# A nanobody against Gp37, replacement by replacement

The starting design is a 122-residue nanobody that meets the Gp37 protein with all three CDRs and part of its framework.

Target sequence: MAYDVIDAVIDRVRTQCPIFATVDEAWFAAPIDDLGAETPAALIYLAEDGVAGEAETLRPVQAVTLTYGLWILCPHAQFRQARSEVRAALFGHAIDEIHNPLEYRGGQTTDIRGEFIWWREFWTTDTWLHDGPV

Starting nanobody: QVQLQESGGGLVQAGGSLRLSCAVSGSLSSISQVGWYRQAPGKQREFVASIFSSGITKYRDSVKGRFTISRDNAKNTVYLQMNSLKPEDTAVYYCNADLVSGGRNFTYGIYWGQGTQVTVSS

Predicted structure:
């Protein structure tokens, strides 16, 4: 069972959010002019993995929070639908039995370029680190 | 307040090398990724390379194999080693940081430097 479930999050959005022409892993941190992909697009990255609790002293098991950033890049006319589809796909969805249901952490319009919105939002899940194969 | 400062730009002959630095200072939170972008006169800003907190690196196809992005966490500095430079690499190079902190108060922000000029002559 993989600790980082980014591929599963991408696949979930790709299959459950038909508005997007492109769903893939993001390679950028900020709006770019040369995206090279069809829009509407959802581009996803692991933004942070952080400690959620102390490691167990008798068994090296530690709670961690995975934070996924999700870019929505789309024309103004499609923005509300794009956000609605992402929320329907991810809110409360558990990727597997060792990852807690995804939680929304907020979002913001980062840039507007002509008729295009560059929106970024964040989703978190908690899981556990172990001292062996997972 | 987070600030980014680029350095290491300059004039170099085709085939030469430069190393750019991006120093991150100010009120720091968890750096999710740092990236390099470039803009030539009359052109749009384009992605060059990025390094994520995980250590994963991504590159624009045209620089892959010539440029290497790296990170020194002790100095809060990200480097772009640029080898085999071509006149087409001439641009102002900007660094950008994506900071995400998932602690008790979830915070996030995107920050840009002011840029450093790289000029590659024939």

Numbering runs sequentially along each chain rather than by an antibody scheme. Every structure and outcome here is computed, and none has been confirmed by experiment.

The nanobody's Q33, Y37, F47, S50, F52 and K58 gather around the target loop from W27 to I32. CDR3 lies across the target's strands, where its D98 pairs with R120 and its V100, F106 and Y108 surround F122. Each variant is compared with the reference, the best design so far.

## 1. S32N/V100A

In CDR1, S32 hydrogen-bonds to the backbone of target A47, while V100 in CDR3 packs against target A47 and F122. Following S32N/V100A, the complex shows severely impaired predicted binding. No reliable pose emerges, so contacts cannot explain the loss.

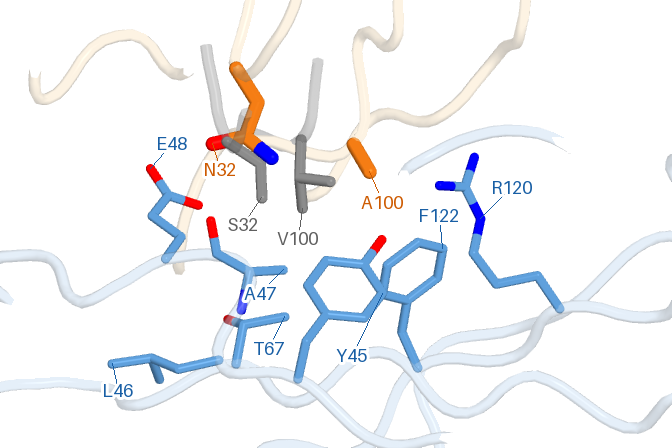
S32N/V100A near target A47 and F122, with old side chains gray, new ones orange and target residues blue. Each close-up shows one of several predicted models, with close polar atoms joined by dashes; only those that persist from model to model count as bonds in the text.

## 2. S32N/S53R

S32N is now paired with a replacement of CDR2's S53, which only grazes target A47. The variant's predicted affinity decreases. N32 loses the hydrogen bond to target A47, R53 makes only glancing contacts, and binder S50 loses its bond to target W27. The missing bonds may account for the drop.

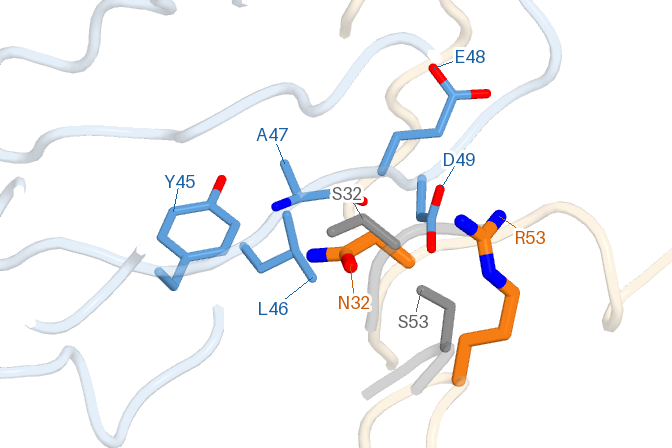
S32N/S53R beside target A47, E48 and D49.

## 3. Q33I/F52R

Q33 in CDR1 hydrogen-bonds to the backbone of target F28 and A29, and F52 in CDR2 rests on target W27 and Y45. What Q33I/F52R does to modelled binding is strengthen it greatly, and this becomes the reference.

I33 nestles among target W27, F28, A29 and Y45, while R52 forms a salt bridge with target E25 and a hydrogen bond to the A26 backbone. A hydrophobe in an aromatic patch and a cation beside an acid both make sense, though their contributions cannot be separated.

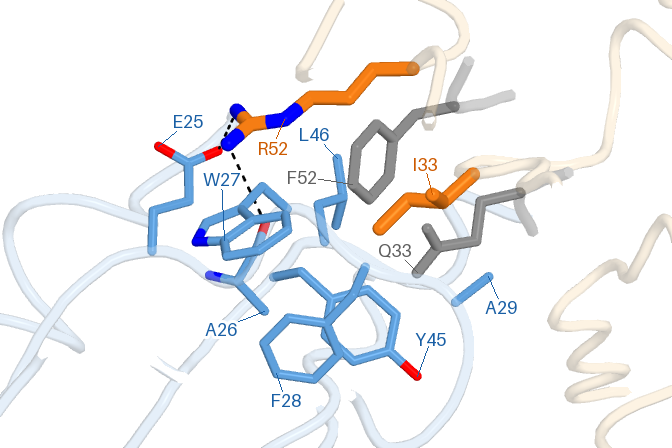
Q33I/F52R with target E25, W27, F28, A29 and Y45.

## 4. S53R/A97T

Neither S53 nor CDR3's A97 touches the target consistently. With S53R/A97T, predicted binding improves, and both are carried forward. R53 forms a salt bridge with target D49, while T97 only brushes target A29. The charge pair is a plausible contributor, but it did not form in variant 2, so it seems to depend on its surroundings.

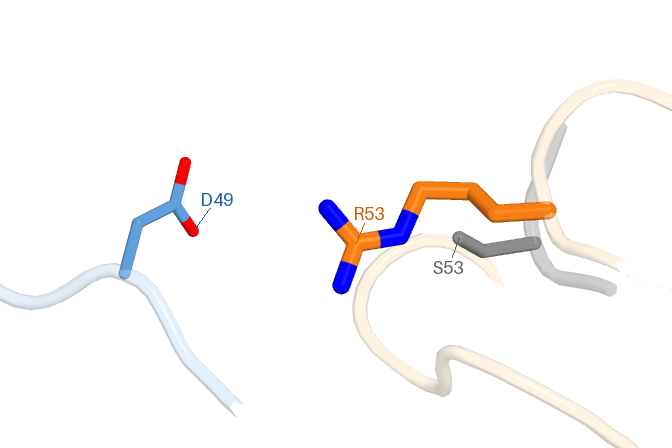
S53R and target D49.

## 5. S101A/F106L

In CDR3, S101 skims target E48, and F106 packs against target T67, R105 and F122. S101A/F106L is likely neutral for binding, and the reference stays. L106 keeps target T67 and F122 but loses R105, while binder R104 gains a salt bridge to target E103. Leucine may supply enough hydrophobic surface here, or gains and losses may cancel.

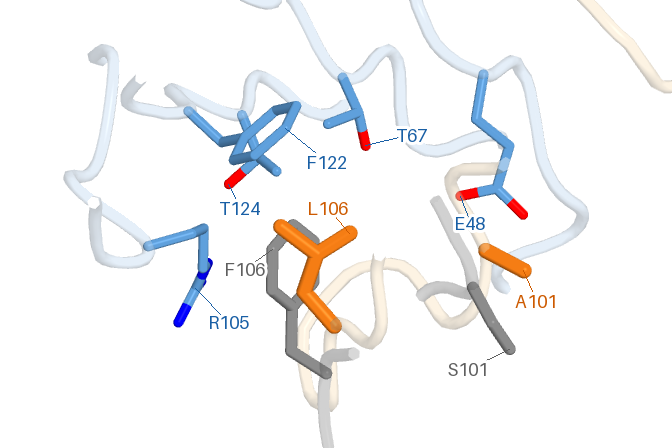
S101A/F106L near target E48, T67, R105 and F122.

## 6. S32A/D98L

S32 now hydrogen-bonds to the backbone of target L46. D98 touches target A29, hydrogen-bonds to Y45 and pairs with R120. Following S32A/D98L, the modelled complex binds far more weakly. A32 touches target Y45 and A47, and L98 touches A29, Y45 and W71, but the polar links are gone. Nonpolar packing probably cannot make up for them.

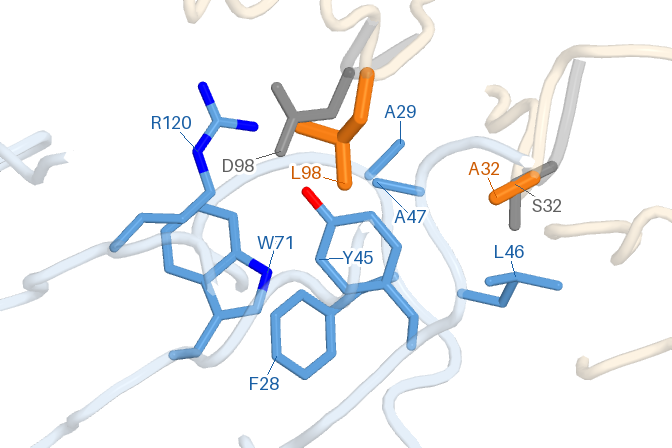
S32A/D98L among target Y45, L46, A47, W71 and R120.

## 7. I33Y/D98I

I33 fills the patch around target W27 and Y45, and D98 links target Y45 and R120. The variant's computed affinity falls sharply, with no dependable pose. Tyrosine may be too large for the patch, and isoleucine cannot form a salt bridge, but neither explanation can be checked.

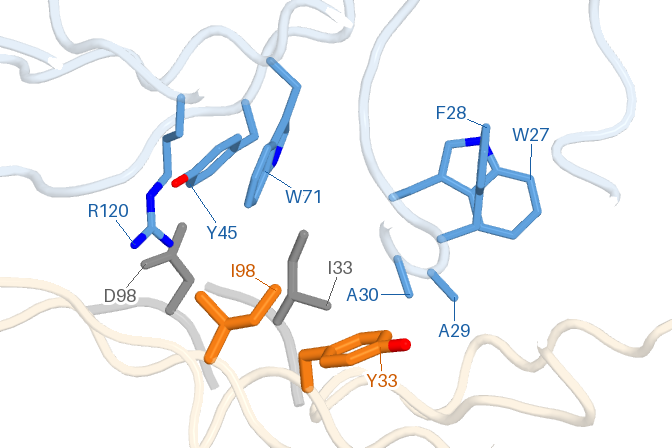
I33Y/D98I near target W27, F28, Y45 and R120.

## 8. N96D/Y108K

In CDR3, N96 hydrogen-bonds to the backbone of target A29. Y108 bonds to the target's G107 backbone and lies across Q108, R120 and F122. The predicted effect of N96D/Y108K is to weaken binding greatly. D96 loses its hydrogen bond, while K108 gives up the ring's packing and brings positive charge close to target R120. Either could be costly.

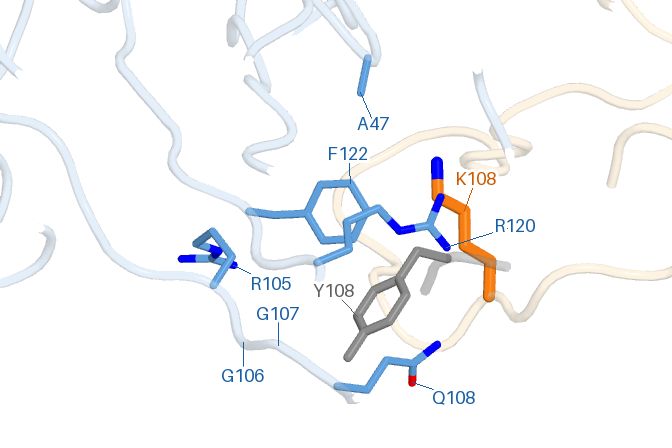
Y108K beside target G107, Q108, R120 and F122.

## 9. Y108L/I110E

Y108 covers the target surface from G107 to F122, and nearby I110 touches target A30 and T110. With Y108L/I110E, modelled binding weakens. L108 retains only target F122, and E110 only A30. Leucine probably cannot match tyrosine's broad face and hydrogen bond, though the glutamate may share the blame.

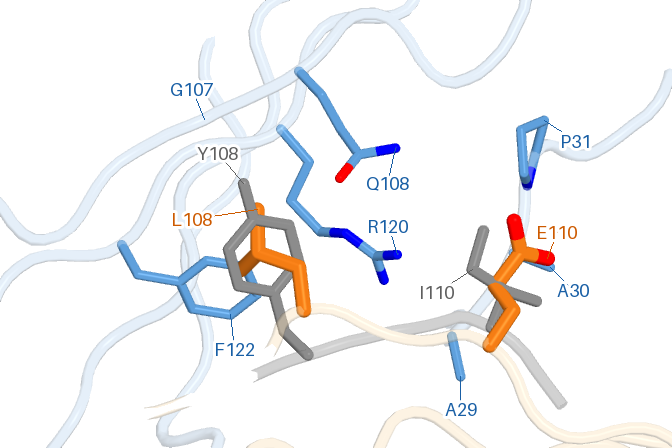
Y108L/I110E with target A30, G107, Q108 and F122.

## 10. S50A/R52S

In CDR2, S50 hydrogen-bonds to the backbone of target W27, while R52 touches that tryptophan and pairs with target E25. S50A/R52S is likely detrimental to binding. A50 scarcely reaches target W27, and S52 has no consistent partner, suggesting that these shorter replacements loosen the hold on the loop.

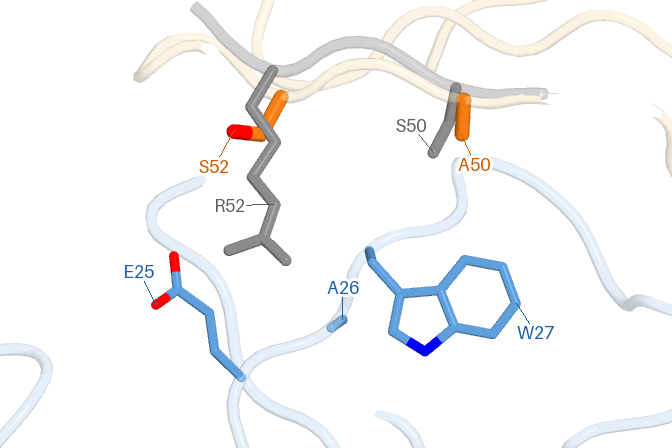
S50A/R52S facing target E25, A26 and W27.

## 11. S50F/I110M

Here the residues replaced are S50, bonded to target W27, and I110, resting on target A30 and T110. Following S50F/I110M, the complex shows greatly impaired predicted binding. F50 lies against target W27, and M110 adds target P31 and W71, but binder positions 50 and 96 both lose their hydrogen bonds. The extra bulk may unseat the target loop.

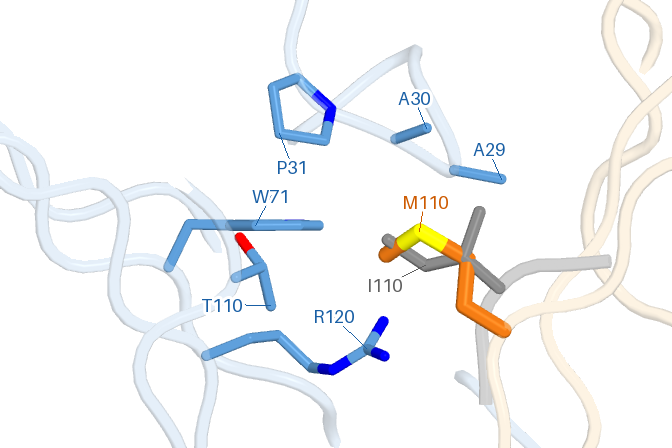
I110M near target A30, P31, W71 and T110.

## 12. L99Y/V100A

In CDR3, L99 has no lasting target contact, whereas V100 touches target A47, E48, T67 and F122. The variant's predicted affinity increases, making it the new reference.

Y99 only brushes target F122, and A100 touches F122 alone. However, binder S32 and D98 both gain packing on target Y45, and D98 adds a backbone hydrogen bond to it. The pair may let CDR3 settle more closely. V100A also appeared in variant 1, so it is evidently tolerated in a suitable setting.

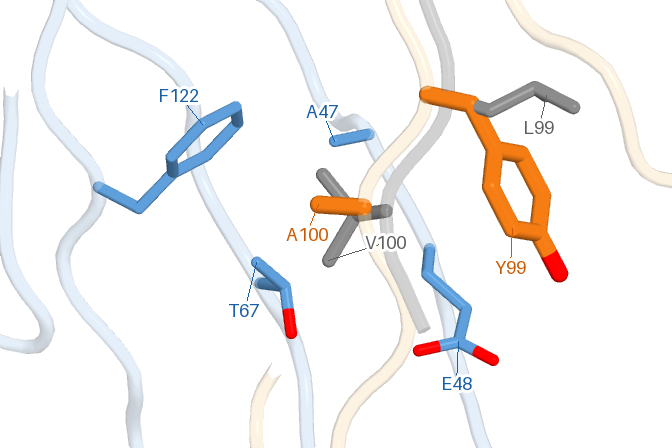
L99Y/V100A near target A47, E48, T67 and F122.

## 13. S50R/A100T

S50 holds the backbone of target W27, and A100 sits against target F122. What S50R/A100T does to computed binding is weaken it drastically, leaving no trustworthy pose. Crowding at position 50 would fit variant 11, but the threonine cannot be excluded.

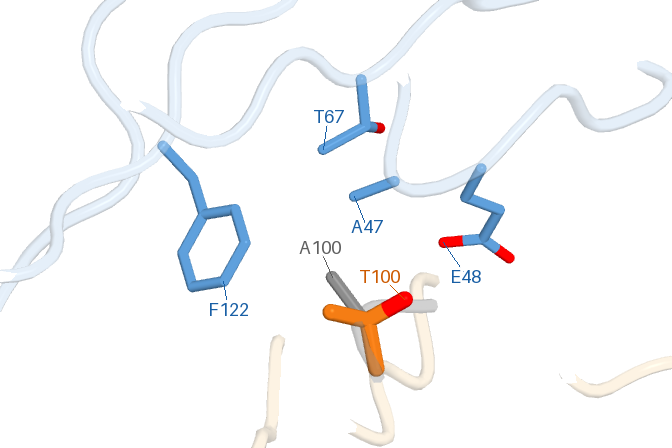
A100T near target A47, T67 and F122.

## 14. K58L/Y99M

K58 in CDR2 lies against target W27, and Y99 just reaches target F122. With K58L/Y99M, predicted binding weakens. The new side chains keep those contacts, but binder S32's packing and D98's backbone bond to target Y45 disappear. Both arrived in variant 12, hinting that Y99 helps indirectly by shaping CDR3.

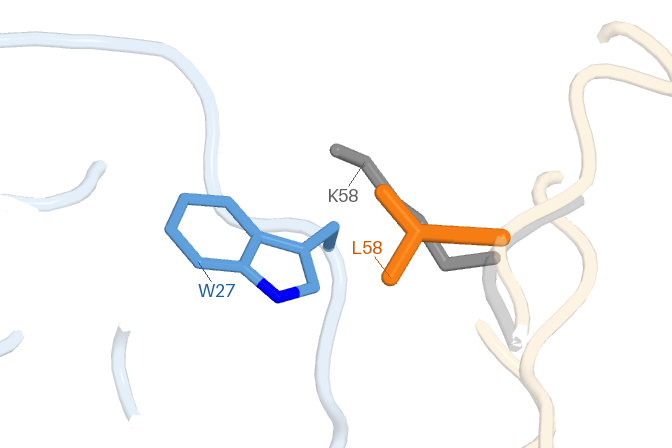
K58L against target W27.

## 15. D98L/G102R

D98 engages target A29, Y45 and R120, while G102 in CDR3 bonds through its backbone to target E48. D98L/G102R is likely very detrimental to binding. R102 keeps that bond and adds one to target T65. L98 still touches target Y45 and R120, but without hydrogen bonds or the salt bridge. Every variant lacking D98 fares far worse, which implicates the carboxylate, although it is never replaced alone.

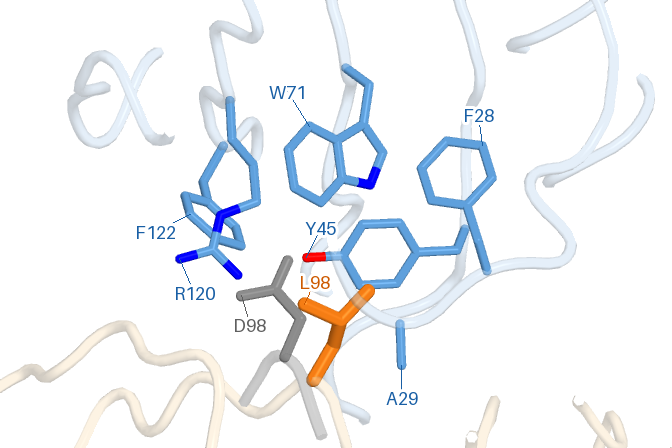
D98L among target A29, Y45, W71 and R120.

## What this target wants

The best design is variant 12, which carries Q33I/F52R/S53R/A97T/L99Y/V100A and is predicted, in a confident pose, to bind far better than the start.

Final sequence: QVQLQESGGGLVQAGGSLRLSCAVSGSLSSISIVGWYRQAPGKQREFVASIRRSGITKYRDSVKGRFTISRDNAKNTVYLQMNSLKPEDTAVYYCNTDYASGGRNFTYGIYWGQGTQVTVSS

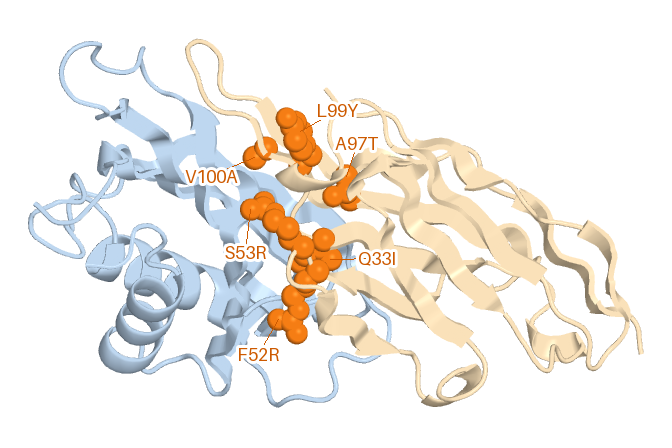
The whole final complex, with the target pale blue, the binder pale orange and side chains that differ from the start as orange spheres.

Because replacements came in pairs, individual preferences are inferences. At the target's W27 loop, the predictions favor a compact hydrophobe at binder position 33 and arginine at 52 facing target E25. They also favor small polar residues that bond to the target backbone: S32, S50 and N96. Binder R53 is less certain, since its bridge to target D49 does not persist in the final model.

Along the target's strands, they favor aspartate at binder position 98 for target Y45 and R120, and tyrosine at 108 across target G107, Q108 and F122. Binder Y99 with A100 suits CDR3, and position 106 appears to accept phenylalanine or leucine. The changes to avoid are bulk at binder position 50, positive charge near target R120, and trading the interface's hydrogen bonds and D98's salt bridge for nonpolar contact alone.